# Fitting a minibinder to a helix-turn-helix regulator

The surface our binder covers has a hydrophobic patch of valines and leucine, a loop with exposed backbone and threonine hydroxyls, and a scattering of charged side chains, mostly arginines. It belongs to a helix-turn-helix transcriptional regulator from a Chloroflexota bacterium. All structures and binding outcomes here are computed, and none is measured.

Target sequence, possibly one domain of the protein: MGSACYEASSCKPRSGGTPVGPGSRPAAPSEALTSSALSPSAGVAVGSLTPREIEVLVLVARGLTTPEIAAELVISRRTVHAHLRSIYPKLGVTSRVGATRYAVLHGLV

Starting binder, 67 residues: NSAEIMKLYLHFSENIREMRAKLIRFLRMIRRRGGNMSKDERDYLREMIQNLRDSIREHRRLARLLQ

The binder's first helix lies along the target's V97, T100, R101, V104 and V109 and hydrogen-bonds to the backbone of target A61. Its second helix meets target T65 through E68, R77 and V97. Every substitution is in the binder, and each mutant is compared with the baseline, the best design so far.

## 1. K7I

Q: Does K7I reduce predicted binding to the target?

A: Yes, it reduces it. K7, in the binder's first helix, packs against target V104 and hydrogen-bonds to its backbone. Isoleucine is shorter and has no amine to donate that bond, which may be why the mutant finds no reliable pose. K7 stays.

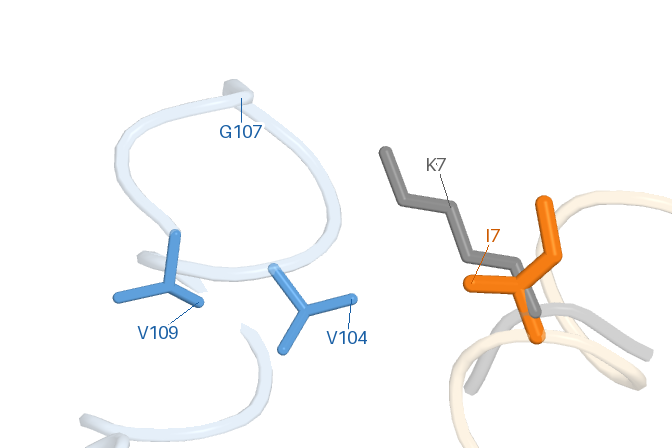
K7I near target V104, G107 and V109, with the old side chain in gray, the new one in orange and target residues in blue. The close-ups each come from a single predicted structure, whose polar contacts are dashed; the description keeps to bonds found in a majority of the models.

## 2. E58R

Q: If E58R were made, would predicted binding suffer?

A: Yes, it would suffer. E58, in the binder's second helix, rests against target V97, and with arginine the placement becomes uncertain. The target has R96 and R101 in this region, so another positive charge is plausibly unwelcome.

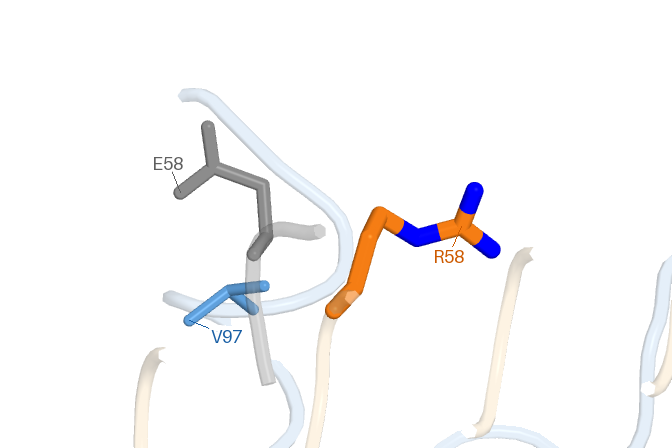
E58R beside target V97.

## 3. E58M

Q: Could you tell me whether E58M is likely to hurt the interaction?

A: Yes, it is predicted to hurt. Methionine might seem a natural partner for target V97, yet it too leaves the binder without a dependable pose. Since a neutral replacement also loses, glutamate's negative charge may itself be useful. E58 stays.

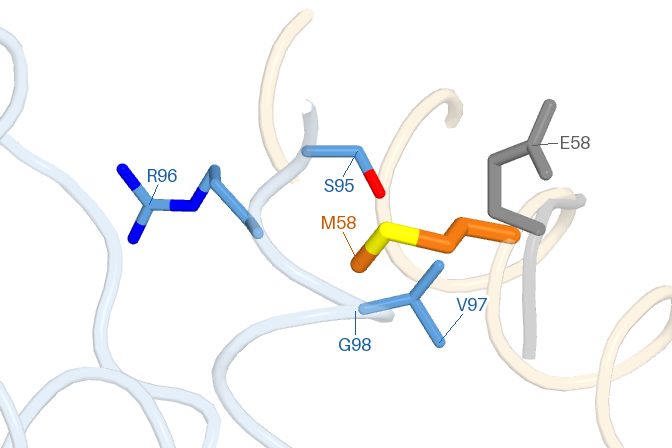
E58M, overlaid on the baseline pose, near target S95, R96, V97 and G98.

## 4. H11Y

Q: Would H11Y be a stronger or a weaker candidate for binding?

A: Weaker, the prediction suggests. From the first helix, binder H11 packs against target V104 and V109 while hydrogen-bonding to the backbone of A61. The tyrosine mutant has no trustworthy pose, perhaps because its longer side chain cannot do both jobs in that space.

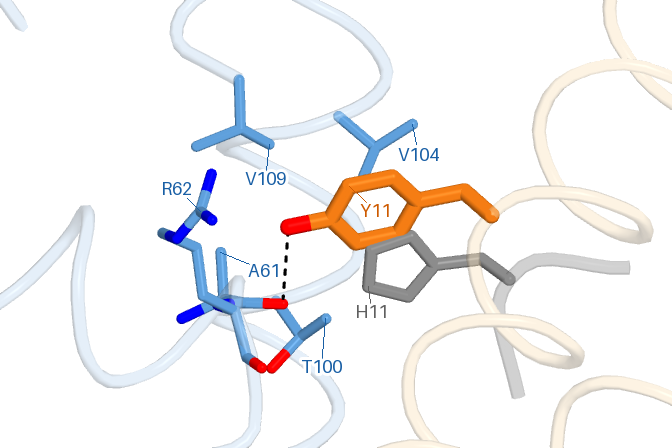
H11Y among target A61, R62, T100, V104 and V109.

## 5. K7T/M29E

Q: Would dropping K7T/M29E from the panel mean missing a better binder?

A: Yes, it is predicted to bind far better. Binder T7 only grazes target V104, giving up lysine's backbone hydrogen bond. Position 29, also in the first helix, has no lasting target contact as either residue. Elsewhere, binder E47 gains a hydrogen bond to target H81, and binder N51 one to target R96. This mutant cannot tell us which substitution is responsible, and both enter the baseline.

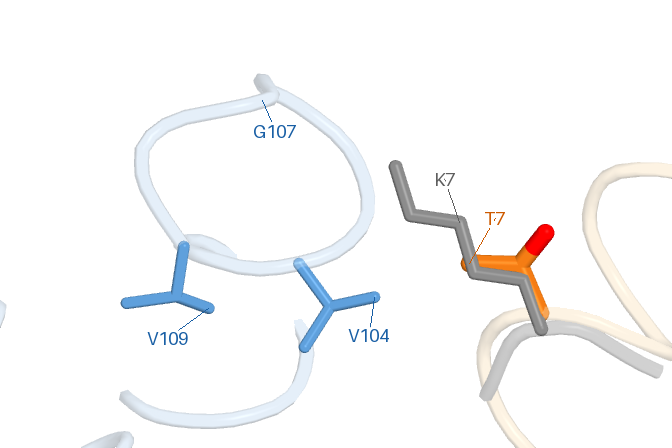
The K7T substitution near target V104, G107 and V109.

## 6. F12L

Q: Does F12L reduce predicted binding?

A: No, it increases it. F12, in the binder's first helix, packs against target V97, T100 and R101, whereas leucine just brushes V97 and T100. Meanwhile binder L62 gains packing against target R101. The smaller side chain may let the helices settle more comfortably. L12 is carried forward.

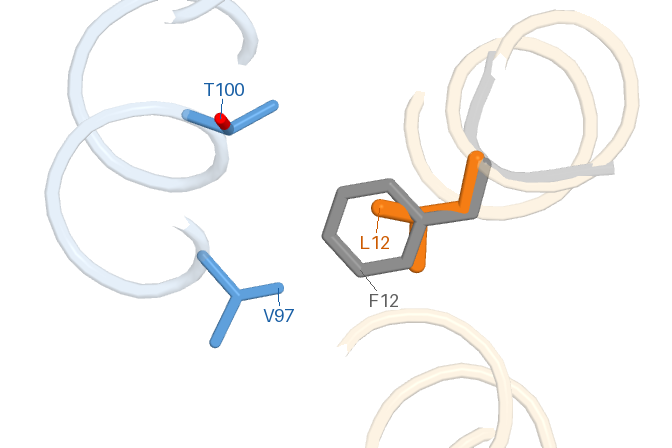
F12L beside target V97 and T100, with the old binder overlaid on the new pose.

## 7. M19L

Q: If M19L were made, would predicted binding suffer?

A: Yes, severely. M19, in the binder's first helix, makes only glancing contact with target G63, yet with leucine no clear pose emerges. So light a contact does not explain the loss, though methionine's flexibility may matter. M19 stays.

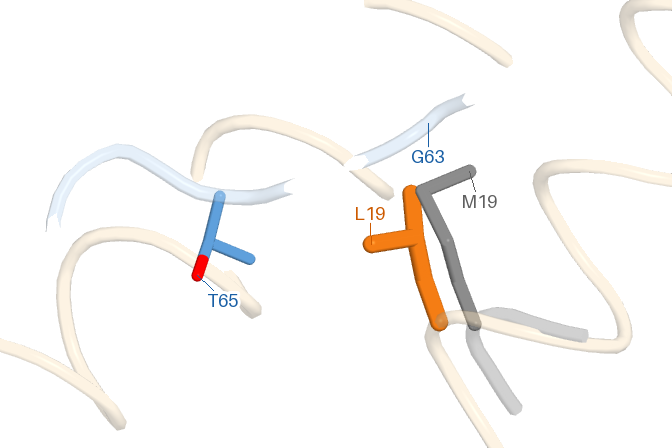
M19L near target G63 and T65.

## 8. N15H

Q: Is N15H likely to hurt the interaction?

A: Yes, it is predicted to hurt badly. Binder N15, a helical turn beyond H11, also hydrogen-bonds to the backbone of target A61. Histidine can form hydrogen bonds, but its ring probably lacks the fit of the compact amide, and the pose becomes doubtful.

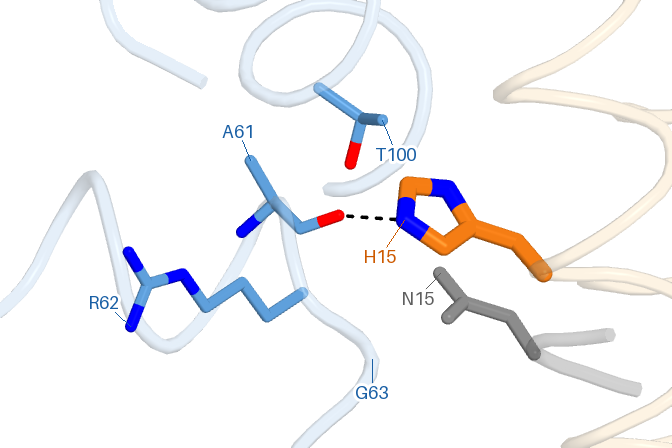
N15H near target A61, R62, G63 and T100.

## 9. R33F/S38K

Q: Would R33F/S38K be a stronger or a weaker candidate?

A: Much weaker, by prediction. Binder R33, late in the first helix, skims target A4, and binder S38, in the connecting loop, has no persistent target contact. The mutant cannot be placed reliably. The contacts offer no explanation, and neither substitution can be blamed alone.

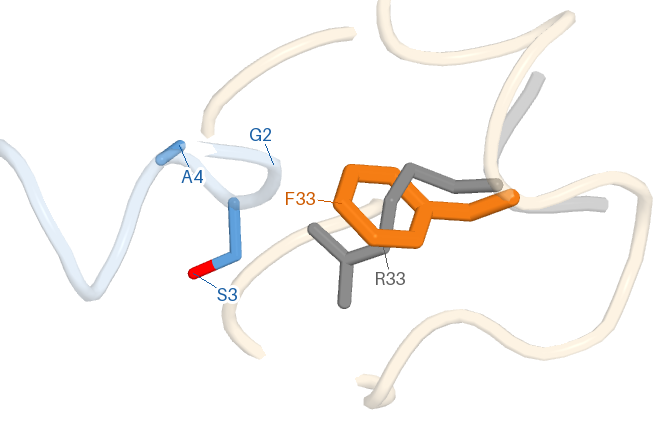
The R33F substitution, overlaid on the baseline pose, near target G2, S3 and A4.

## 10. L8I

Q: Would leaving out L8I mean missing a better binder?

A: No, predicted binding declines sharply. L8, in the binder's first helix, packs against target R101 and V104, and with isoleucine no convincing pose remains. The two are isomers, but isoleucine branches next to the backbone, which may spoil the fit and suits a helix less well.

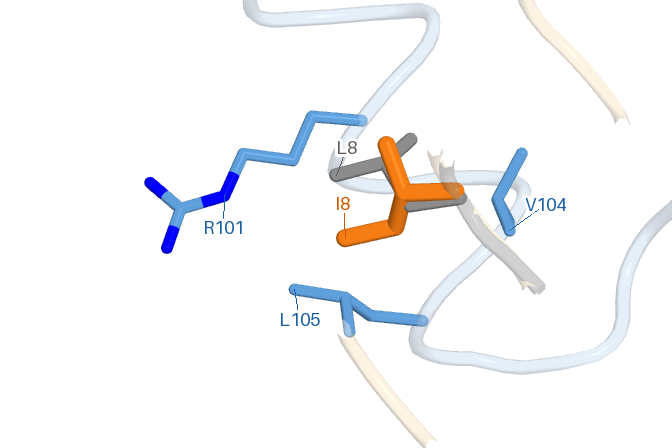
L8I against target R101, V104 and L105.

## 11. E58R

Q: Does E58R reduce predicted binding now that the baseline carries K7T/F12L/M29E?

A: Yes, greatly. Binder E58 still rests on target V97, and arginine again leaves the pose unresolved. The repeat supports the inference that this arginine-rich part of the target prefers an acidic neighbor.

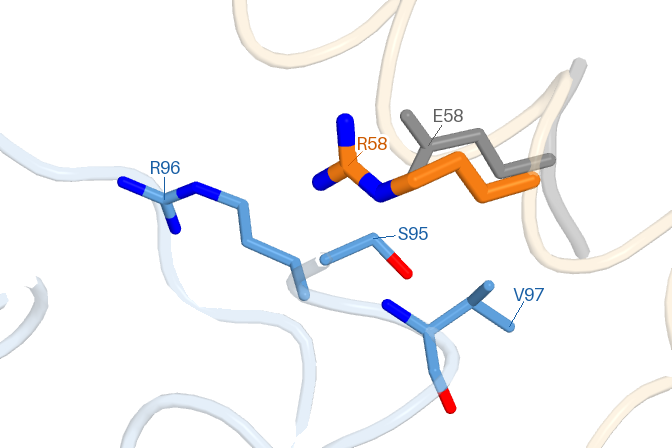
E58R, overlaid on the baseline pose, near target S95, R96 and V97.

## 12. E29I

Q: If E29I were made, would predicted binding suffer?

A: Yes, heavily. Binder E29 holds no regular contact with the target, so the contacts cannot say why isoleucine leaves no credible pose. Glutamate may serve the binder's own helix or its overall charge. E29 stays.

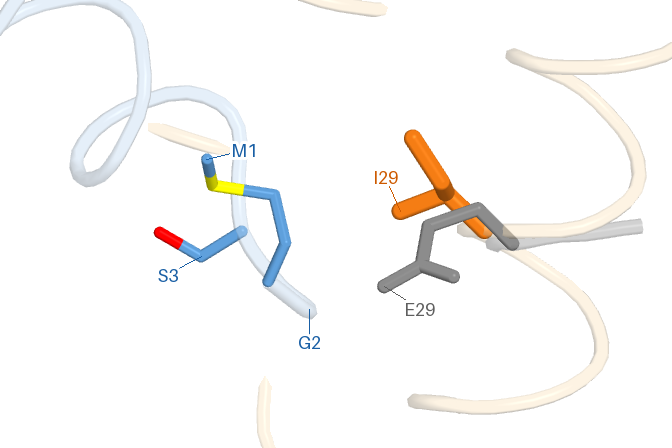
E29I, overlaid on the baseline pose, near target M1, G2 and S3.

## 13. S55K

Q: Should we expect S55K to hurt the interaction?

A: Yes, the predicted damage is large. S55, in the binder's second helix, lightly touches target R96, and the lysine mutant has no secure placement. A long, positive side chain could both crowd this spot and repel the arginine.

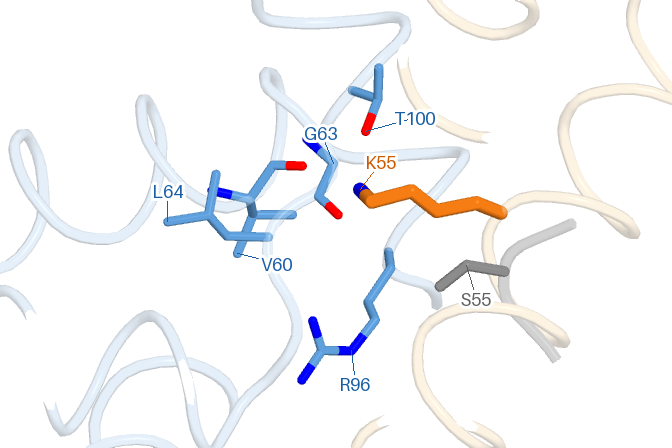
S55K, overlaid on the baseline pose, near target V60, G63, L64, R96 and T100.

## 14. R33E

Q: Would R33E be a stronger or a weaker candidate?

A: Far weaker, the computation suggests. Reversing the charge at binder position 33 leaves the pose in doubt, although arginine's faint contact with target A4 hardly accounts for that. Evidently adding negative charge does not help everywhere. R33 stays.

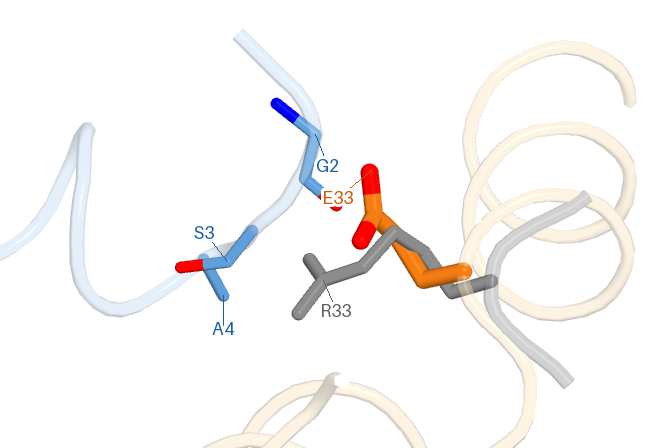
R33E, overlaid on the baseline pose, near target G2, S3 and A4.

## 15. T7K

Q: Would setting T7K aside mean missing a better binder?

A: Yes, it is predicted to bind better. Where threonine only grazes target V104, lysine again packs against it and hydrogen-bonds to its backbone. The pose also shifts. Binder E4 now packs against target L105, binder Y44 against target T65, and binder D40 forms a salt bridge with target R77. Binder E47 loses its own bridge to R77, and binder M48 leaves target P67 and E68.

Lysine's reach and amine may explain its advantage over both threonine and isoleucine. The result also hints that M29E drove the gain in mutant 5, though that substitution is never tested alone. K7 returns to the baseline.

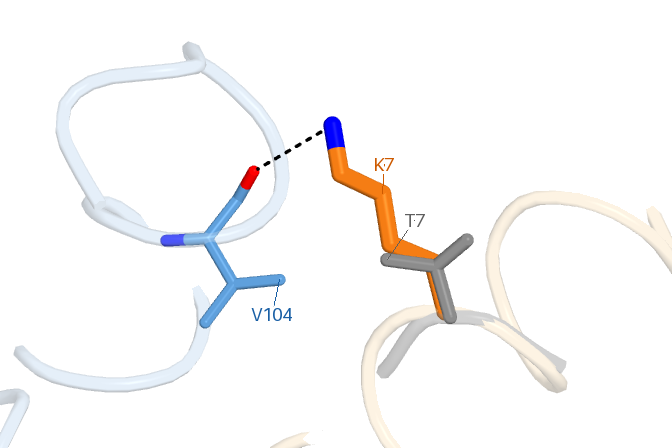
T7K beside target V104.

## 16. L8I

Q: With K7 restored, does L8I reduce predicted binding?

A: Yes, by a wide margin. Binder L8 still packs against target R101 and V104, and isoleucine again yields no firm pose. This site appears to need leucine's shape as well as its hydrophobicity.

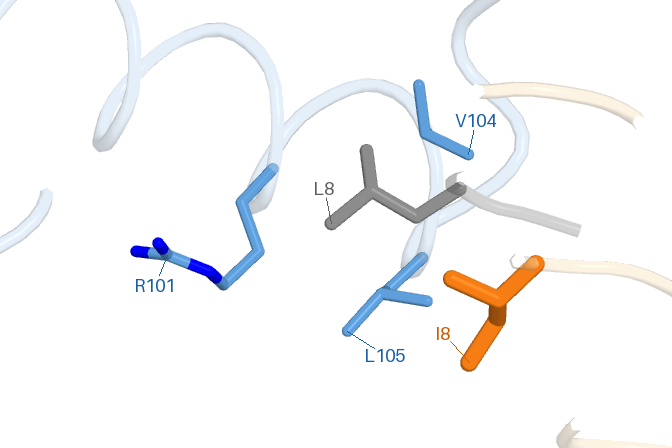
L8I, overlaid on the baseline pose, near target R101, V104 and L105.

## 17. R33K

Q: If R33K were made, would predicted binding suffer?

A: No, it would hold about steady. Neither residue at binder position 33 keeps a contact with the target in this pose, though binder R25 picks up packing against target M1. Set beside R33E and R33F/S38K, this suggests that keeping the positive charge helps. The baseline retains R33.

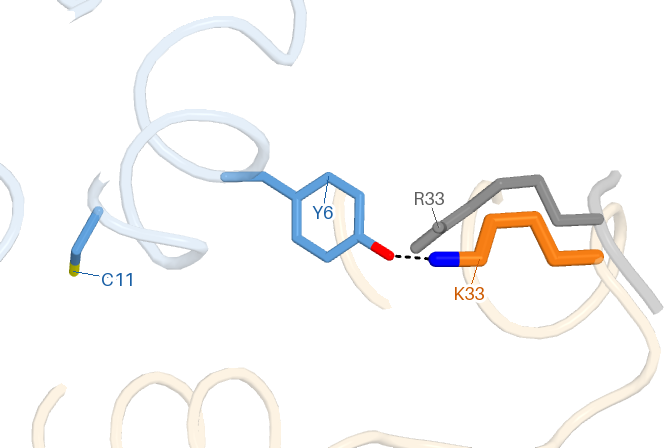
R33K with target Y6 and C11.

## 18. R25K

Q: Is R25K likely to hurt the interaction?

A: No, the predicted interaction stays about the same. Binder position 25, in the first helix, has no sustained target contact before or after, and the charge is conserved. The baseline is unchanged.

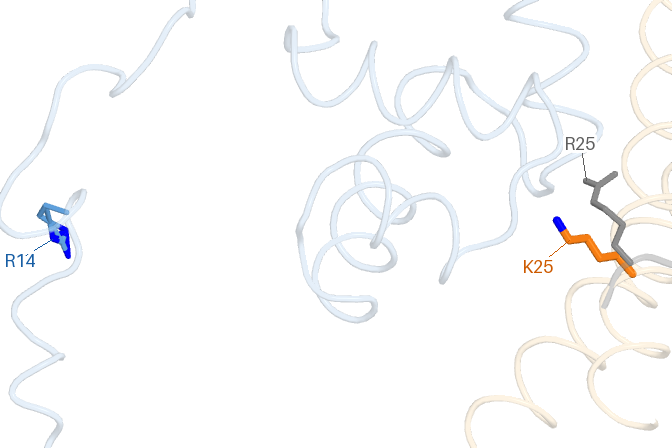
R25K with target R14.

## 19. E29R/E47K

Q: Would E29R/E47K be a stronger or a weaker candidate?

A: It is predicted to be much weaker. In the binder's second helix, E47 packs against target T65 and T66, hydrogen-bonds to both the side chain and backbone of T66, and forms a salt bridge with R96. K47 only packs against target T65 and P67, and binder Y44 loses its contact with T65. Binder R29 just brushes target S3, where E29 has no stable contact.

The lost polar bonds are a plausible cause, but E29I shows that position 29 is sensitive too, so the blame cannot be divided. Both glutamates stay.

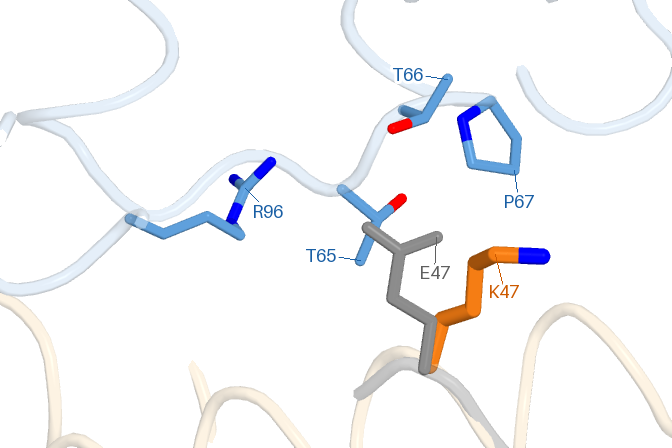
The E47K substitution near target T65, T66, P67 and R96.

## What this target wants

The best design is mutant 15, which differs from the start by F12L/M29E. It is predicted to bind far better, with a confidently modelled interface.

Final sequence: NSAEIMKLYLHLSENIREMRAKLIRFLREIRRRGGNMSKDERDYLREMIQNLRDSIREHRRLARLLQ

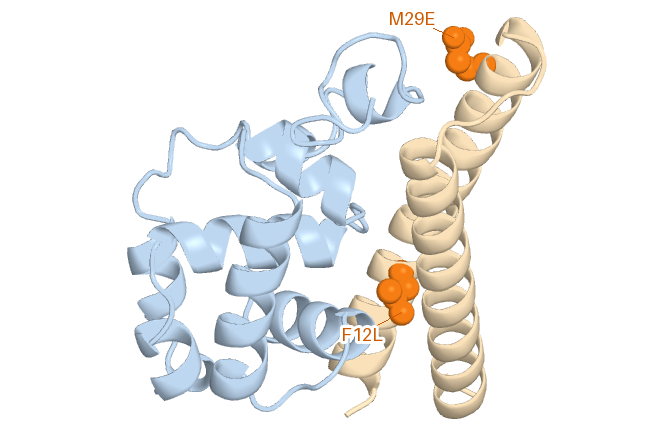
The final complex, with the target in pale blue, the binder in pale orange and side chains that differ from the start as orange spheres.

On the binder's first helix, the predictions favor side chains that combine close packing with hydrogen bonds to the target's backbone: K7 at target V104, and H11 and N15 at target A61. They favor leucine at binder position 8, against target R101 and V104, and leucine over phenylalanine at 12.

On the second helix, they favor acidic residues facing the target's arginines. In the final model, binder D40 pairs with target R77, binder E47 with target R96 while bonding to T66, and binder E58 with target R101 while packing on V97. Binder Y44 and K22 both engage target E68. Of these, only position 58 is varied alone. Binder R61 sits near the like-charged target R101, a possible liability that remains untested.

The predictions also favor keeping binder M19, E29 and a positive residue at 33, for reasons the contacts leave open. They argue against isoleucine or threonine at 7, isoleucine at 8, bulkier side chains at 11 and 15, and new positive charges facing the target's R96 and R101.